# Side-chain substitutions in a nanobody directed at a cupin domain

The surface covered by the binder consisted of several β-strands and their adjoining loops, with a mixture of nonpolar, polar and charged side chains. It belonged to an (S)-ureidoglycine aminohydrolase cupin domain-containing protein from Alphaproteobacteria, and the binder was a nanobody (VHH) of 123 residues.

Target sequence: MSTPHWPKASAVELEDWGAGSNTLAGSPRASGKVLAQNPDGSSECGLWACTPGTRKVTFGADEFCHFLSGRGSYVHDDGEEIAVEADTLVFFPAGWTGISIITQTLTKAFMCR

Starting nanobody: QWQLVESGGGLVQAGGSLRLSCTASGFTFSDYSMGWYRQTAGNEREWVAFINKGGNTYYADSVKGRFTISRDNAKNTVYLQMNSLKPEDTAVYYCAATRSTIPRRGTDYYPYWGQGTPVTVSS

Computed backbone of the complex, before any changes:
């Protein structure tokens, strides 16, 4: 039996996830790694990073995030602002839509279902 | 070098059917989930359907019951069967690939995208 584990999140090599289609400002570029998934694929966890810029964002699944480094904010379509930095926790419910404003390359660990 | 190539788009009358295909190369197709998005001029891409690498399927409410996503790992191909087409289904349809097994409406989690295939549904 082996339990998946990563002693240092910062040592995990991230894959390029591209610029996406919803850039509003700057040239933000995402990278990430899916670390584990349950057998039926209904949940997953992983790491994500994104360079500075502003993007329209939509969370299509409930997502729990622990931000590891960087700085930015998430602004919901209804006007709520959430500042994020190292050690910030956020739960984005499915359907959360707004913008992300990243000022220093932002990294997070996430779990979604 | 990875590639996703959509085909099967075209002009069809309302009530008709089309089958879109998206053939992948340059990555291990069976390790990826596949999604279909569509886009009209001046609007953001809209999620349509998703099939994870385990075969589970998910649909946007606007297409449930009319569209069916499927995959053939031996042919590295994902399909979108579109039935009972409506004029509001007119769009450019894109396939995309991700390692995520959860449908994501946002496009940030898809590293691989096709070039798109146009679909026009006339009344």
């Amino acid at each position: 039996m082996s339990t998946p584990h990563w002693p240092k999140a910062s040592a995990v090599e991230l894959e390029d996830w591209g610029a996406g289609s919803n850039t509003l400002a700057g040239s933000p570029r995402a990278s990430g790694k899916v670390l584990a998934q349950n057998p039926d694929g209904s949940s997953e966890c992983g790491l994500w990073a994104c360079t500075p810029g502003t993007r329209k964002v939509t969370f299509g699944a409930d997502e729990f995030c622990h931000f590891l480094s960087g700085r930015g904010s998430y602004v919901h379509d209804d006007g709520e602002e959430i500042a994020v930095e190292a050690d910030t926790l956020v739960f984005f419910p499915a359907g959360w839509t707004g913008i992300s404003i990243i000022t220093q390359t932002l990294t997070k660990a996430f779990m979604c279902r | 070098q990875w590639q996703l190539v959509e085909s099967g788009g075209g002009l069809v009358q309302a009530g008709g059917s089309l089958r879109l295909s998206c053939t992948a190369s340059g990555f291990t197709f069976s390790d990826y989930s596949m999604g279909w998005y569509r886009q009209t001029a001046g609007n953001e891409r809209e999620w349509v359907a998703f099939i994870n690498k385990g075969g589970n399927t998910y649909y946007a409410d606007s297409v449930k019951g009319r569209f069916t996503i499927s995959r053939d790992n031996a042919k590295n191909t994902v399909y979108l069967q579109m039935n009972s087409l409506k004029p509001e289904d007119t769009a450019v349809y894109y396939c995309a690939a991700t390692r995520s097994t959860i449908p994501r409406r946002g496009t940030d989690y898809y590293p691989y995208w096709g070039q798109g295939t146009p679909v026009t549904v006339s009344s």

Residues are numbered sequentially along each chain, without an antibody numbering scheme. All structures and binding effects described here, however plausible, were computed rather than measured. Each trial altered the best design so far, termed the baseline, and was compared with it. The starting nanobody could not be placed reliably on the target, so its contacts were unknown.

Trial 1. T101P replaced a threonine of unknown contacts in the binder's third complementarity-determining region (CDR3). In predicted binding, the variant underperformed the baseline, and it was discarded. Its placement was also uncertain. Proline removes a hydroxyl and a backbone NH and restricts the loop, any of which might have mattered.

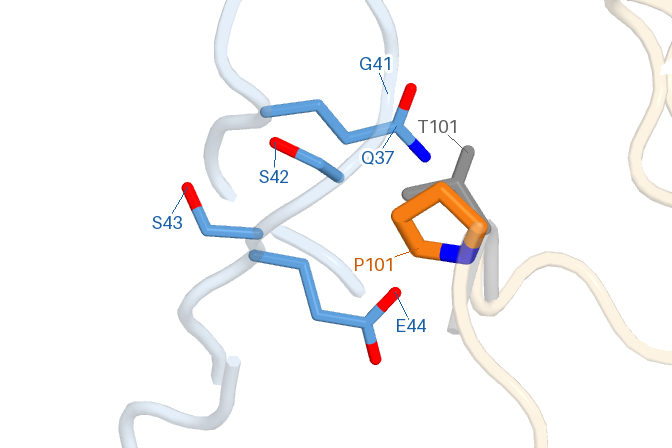
Binder substitution T101P near target Q37, G41 and E44, with the old side chain in gray, the new one in orange and target residues in blue. These views use one predicted model apiece and draw its polar contacts as dashes; the discussion ignores those that don't recur across predictions.

Trial 2. N52Y exchanged a small amide in CDR2, with no assigned partners, for an aromatic ring. The modelled association with the target was on par with the baseline, and asparagine was retained. No dependable binding geometry emerged, leaving no evidence that the ring had found a useful surface.

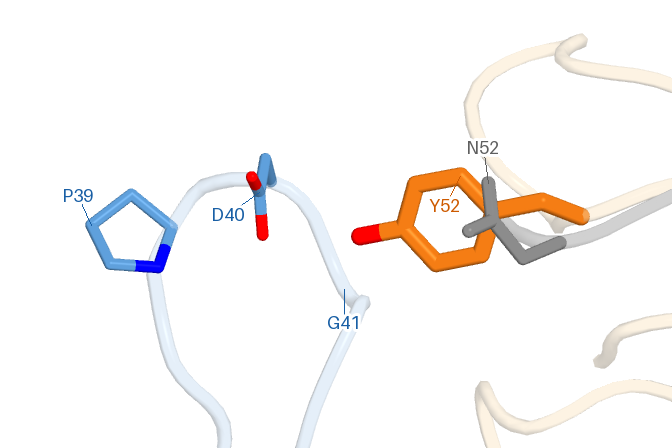
Binder substitution N52Y with target P39, D40 and G41.

Trial 3. S100T/P111S added a methyl branch at one CDR3 position and removed a proline ring at another, neither having known contacts. Predicted binding after these substitutions matched that of the baseline, which stayed in place. With the complex still unresolved, two harmless changes could not be distinguished from two that cancelled.

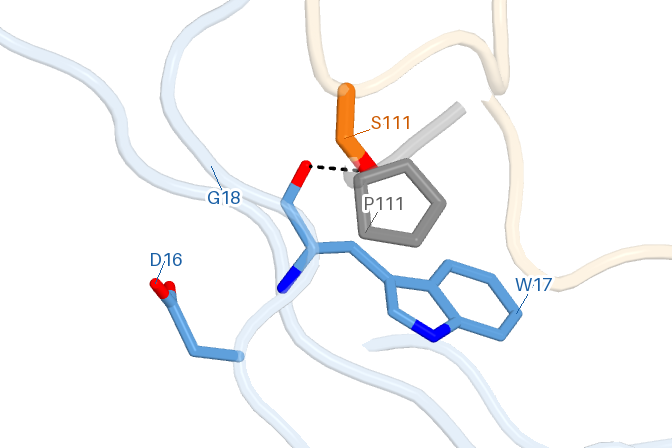
Binder substitution P111S with target D16, W17 and G18.

Trial 4. T101N/D108I replaced a threonine with an amide and an acid with a branched hydrocarbon, at CDR3 positions whose partners were undefined. The result was poorer predicted binding, and the pair was dropped. The variant had no trustworthy placement, and the loss could not be assigned to either substitution.

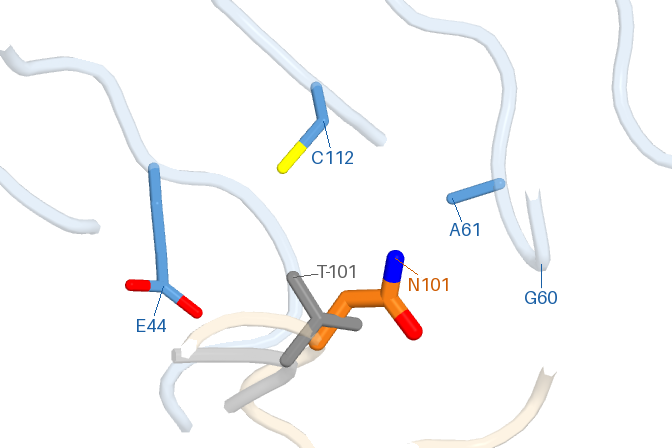
Binder substitution T101N with target E44, G60, A61 and C112, the old binder superimposed on the new pose.

Trial 5. D108R reversed the charge of the same CDR3 aspartate, still without known partners. As far as computed binding went, the substitution was detrimental, and aspartate was kept. No reliable contacts explained this, although a preference for negative charge here would fit both this trial and the preceding one.

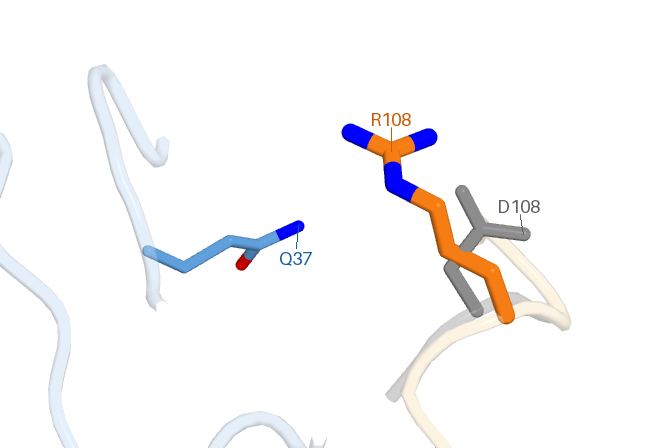
Binder substitution D108R with target Q37, the old binder superimposed on the new pose.

Trial 6. G106D/T107S changed adjacent CDR3 residues that had no established contacts. The variant was predicted to outperform the baseline and replaced it. The complex now had a defined geometry, in which binder D106 lay against target V57 and hydrogen-bonded to the backbone of target T58, while binder S107 bonded to the backbone of target S21. Replacing glycine may have steadied the loop while supplying a useful side chain, but neither substitution was tested alone.

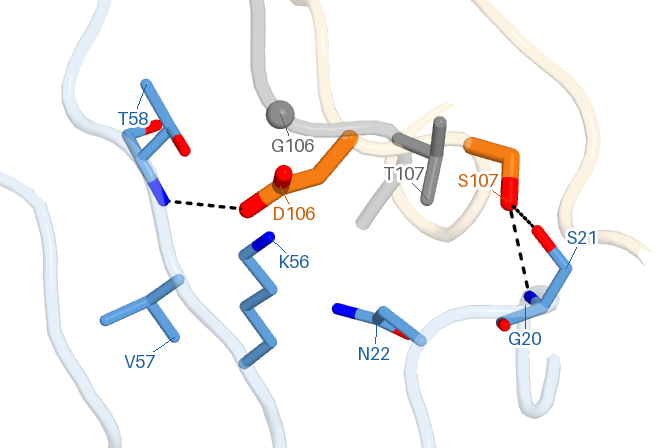
Binder substitutions G106D/T107S with target G20, S21, V57 and T58.

Trial 7. S100Y put a large aromatic residue in place of a CDR3 serine that hydrogen-bonded to target E44. The modelled association was strongly disfavored relative to the baseline, and the variant was rejected. The binder could no longer be positioned with confidence, suggesting that the rigid ring did not fit the available space.

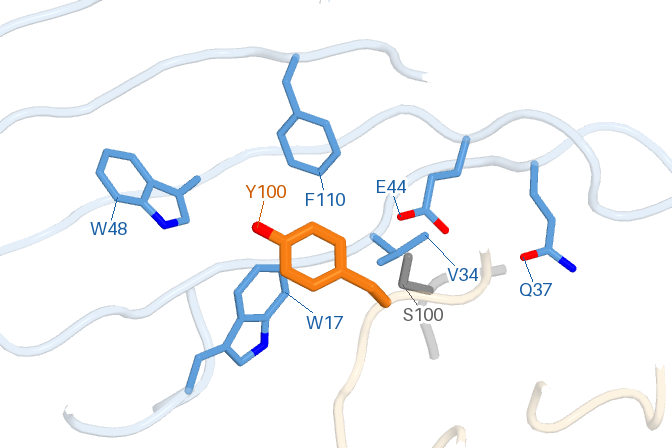
Binder substitution S100Y with target W17, V34, E44 and F110.

Trial 8. R104L/P111A removed a CDR3 arginine that formed salt bridges with target E44 and E63, along with a proline that rested on target W17. Predicted binding was worse than that of the baseline, so neither substitution was kept. Binder L104 contacted target G60, including a hydrogen bond between their backbones, whereas A111 had no lasting partner. The nanobody shifted: its R105 reached target W17 and E44 and its N56 bonded to the backbone of target D40, but hydrogen bonds to target S21 and T58 disappeared. Lost charge pairing, lost proline packing or both could have been responsible.

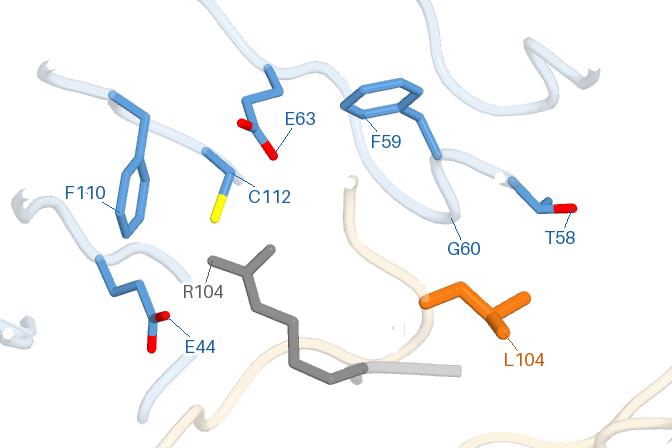
Binder substitution R104L with target E44, G60 and E63.

Trial 9. R105I/S107E replaced a CDR3 arginine that only grazed target T58 and G60, and the serine bonded to the backbone of target S21. The outcome was improved predicted binding, and both substitutions entered the baseline. Binder I105 packed against target T58 and G60. Binder E107 preserved the backbone bond, added one to the side chain of target S21 and lay against G20 and S21. Closer fit at either position could have accounted for the gain.

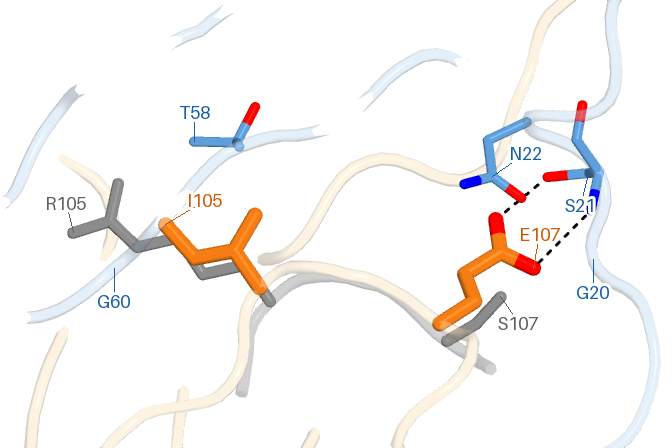
Binder substitutions R105I/S107E with target G20, S21, T58 and G60.

Trial 10. S100L exchanged the CDR3 serine bonded to target E44 for an aliphatic residue. For predicted binding, this was beneficial, and it was carried forward. Binder L100 nestled against target W17, V34, E44 and F110. The backbone of binder I102 gained a hydrogen bond to target E44 and binder D108 met target A19, although binder R104 and Y109 lost contact with target E63 and W48, respectively. Leucine probably filled a largely hydrophobic space that serine left vacant and that tyrosine could not fit.

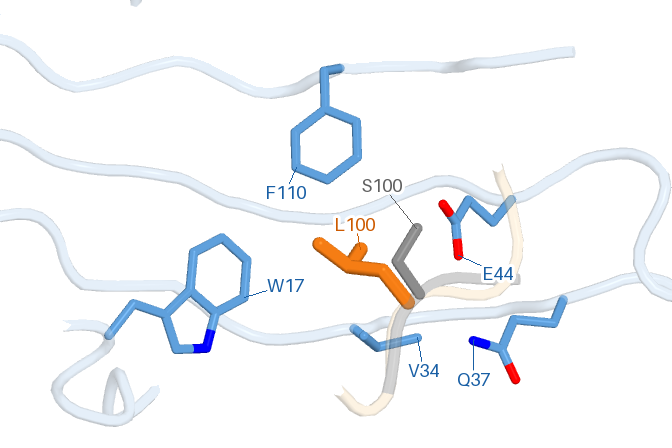
Binder substitution S100L with target W17, V34, E44 and F110.

Trial 11. E107T shortened and neutralized the CDR3 residue that lay against target G20 and S21 and hydrogen-bonded to the latter. The variant's computed binding paralleled the baseline, and glutamate remained. Threonine lost the packing but kept the bonds to target S21 and reached N22, while binder D108 traded its contact with target A19 for a bond to N22. These exchanges may have balanced, and negative charge at position 107 appeared dispensable.

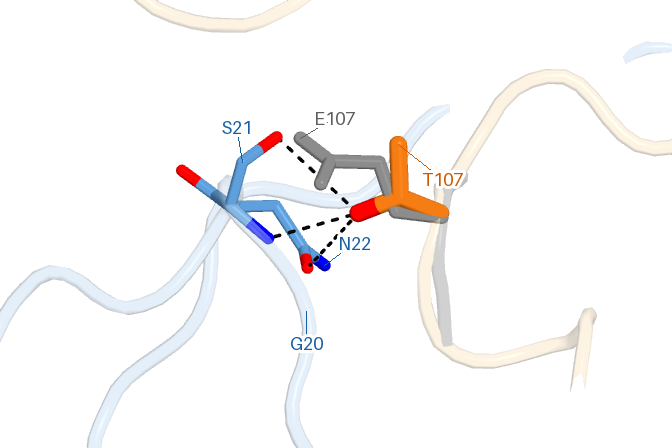
Binder substitution E107T with target G20, S21 and N22.

Trial 12. T101S removed a methyl group from a CDR3 threonine that touched target G41 and hydrogen-bonded to the G41 backbone and to target E44. The expected association was level with the baseline, which was left unchanged. Serine still touched G41 and bonded to E44 through its own backbone, but its side chain now bonded to target Q37. A small hydroxyl-bearing residue apparently had alternative partners here.

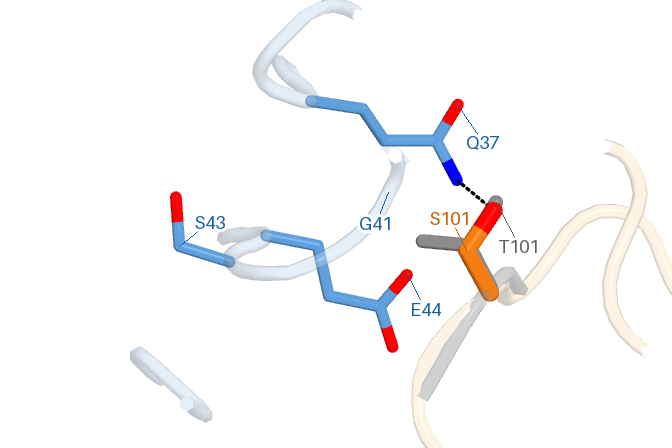
Binder substitution T101S with target Q37, G41, S43 and E44.

Trial 13. I102P altered a CDR3 isoleucine that packed against target S42, S43, E44, C112 and R113, and whose backbone hydrogen-bonded to that glutamate. Predicted binding was far worse than that of the baseline, and isoleucine stayed. The variant had no well-defined position on the target. Proline lacks a backbone NH and has a very different shape, so it plausibly disrupted both the bond and the packing.

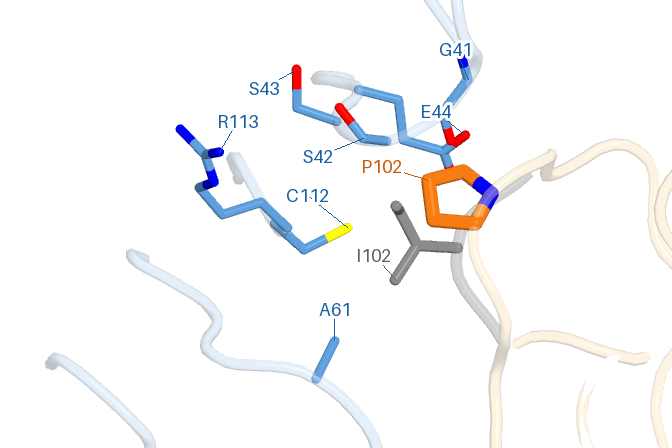
Binder substitution I102P with target S42, S43, E44, C112 and R113.

Trial 14. K53S/I102L shortened a CDR2 lysine that hydrogen-bonded to target Q37 and replaced the same closely packed isoleucine with its isomer. The result was much poorer predicted binding, and the pair was rejected. Binder S53 made no persistent contact, while L102 retained all of isoleucine's partners. The missing bond to Q37 was the visible difference, but altered branching at position 102 could also have been costly.

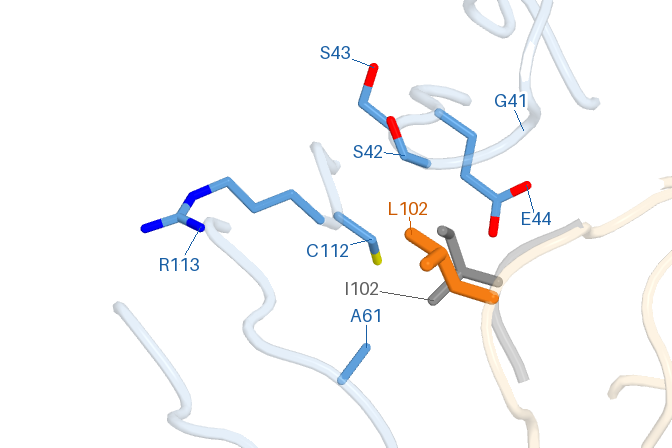
Binder substitution I102L with target S42, S43, E44, C112 and R113.

Trial 15. N56Y/I102K enlarged a CDR2 asparagine that brushed target D40 and put a charge in place of the isoleucine lying against target residues 42–44, C112 and R113. In terms of modelled binding, the combination was highly detrimental and was not adopted. No reliable arrangement of the complex remained. Burying lysine near target R113 might have been unfavorable, although the tyrosine could also have contributed.

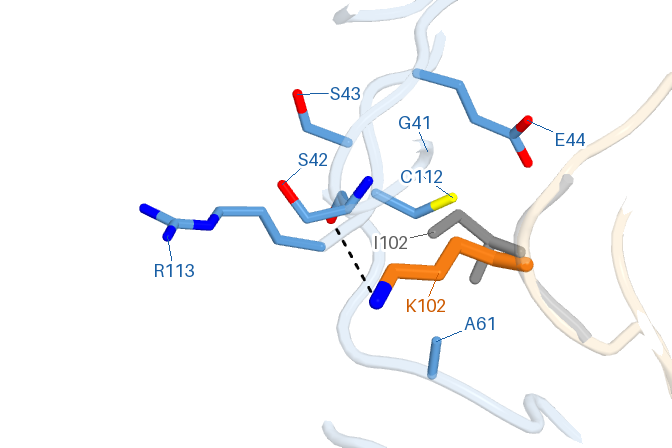
Binder substitution I102K with target S42, S43, E44, C112 and R113.

Trial 16. D108E/Y112W enlarged two CDR3 residues: an aspartate that touched target A19 and A30 and formed a salt bridge with target R55, and a tyrosine in marginal contact with target E15. The variant was predicted to underperform the baseline and was set aside. Binder E108 kept the salt bridge and the A30 contact but lost A19, and binder W112 found no stable partner. The shorter acid may have fitted better, though its effect was not isolated.

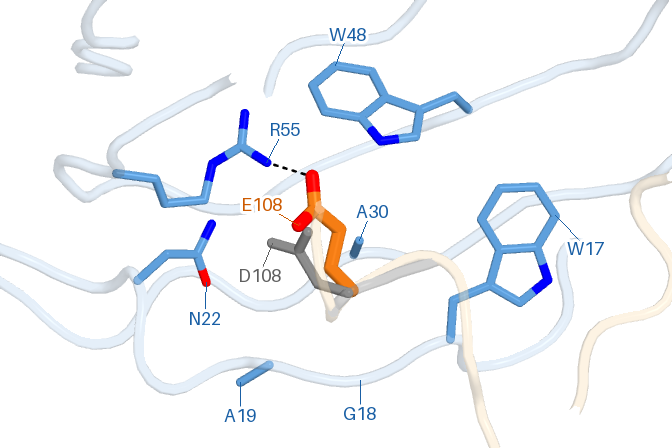
Binder substitution D108E with target A19, A30 and R55.

Trial 17. E107Q converted the CDR3 glutamate beside target G20 and S21 into its amide. The computed association was strongly disfavored relative to the baseline, and glutamate was retained. Glutamine kept the hydrogen bonds to target S21 but lost the packing. Binder framework E44 also lost contact with S21, and binder D108 with target A19, while binder R104, D108 and Y109 gained contacts with target C112, R55 and K108, respectively. Since threonine had given up the same charge and local packing without penalty, the contacts did not readily explain so large a loss.

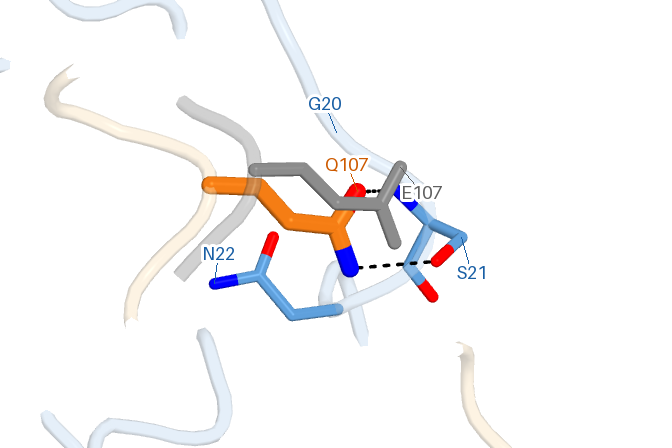
Binder substitution E107Q with target G20, S21 and N22.

The best design overall was that of trial 10. It carried S100L/R105I/G106D/T107E relative to the starting nanobody and was predicted to bind far better, with a confidently modelled interface.

Final nanobody: QWQLVESGGGLVQAGGSLRLSCTASGFTFSDYSMGWYRQTAGNEREWVAFINKGGNTYYADSVKGRFTISRDNAKNTVYLQMNSLKPEDTAVYYCAATRLTIPRIDEDYYPYWGQGTPVTVSS

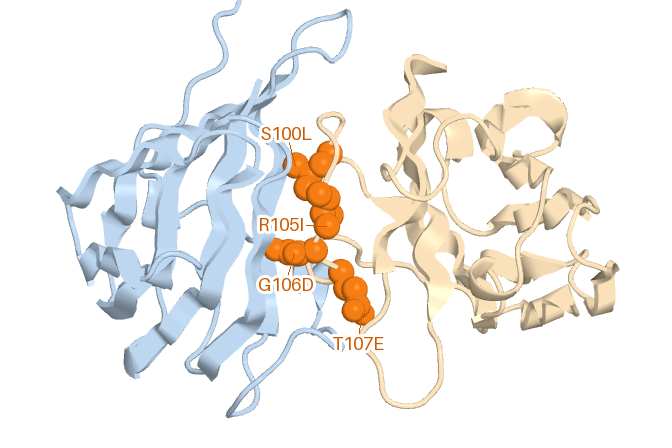
The whole final complex, with the target in pale blue, the binder in pale orange and side chains that differ from the start as orange spheres.

Taken together, the predictions favored an interface carried mainly by CDR3. They preferred a medium-sized aliphatic residue, leucine, at binder position 100 against target W17, V34 and F110, followed by threonine or serine at 101 and isoleucine at 102, with backbone groups free to bond to target E44. The best design paired binder R104 with target E44 and binder D108 with target R55, laid binder I105 and D106 along target V57 and T58, and set binder Y109 and P111 against target W17, although few of these were tested singly. Glutamate or threonine at binder position 107 suited the loop around target S21. Outside CDR3, binder K53 bonded to target Q37, and the framework residues E44 and R45 engaged target K56 and S21.

The predictions disfavored tyrosine at binder position 100, proline at 101 or 102, glutamine at 107 and arginine at 108. Paired substitutions also argued, less directly, against other replacements of binder I102 or D108 and against removing K53, R104 or P111.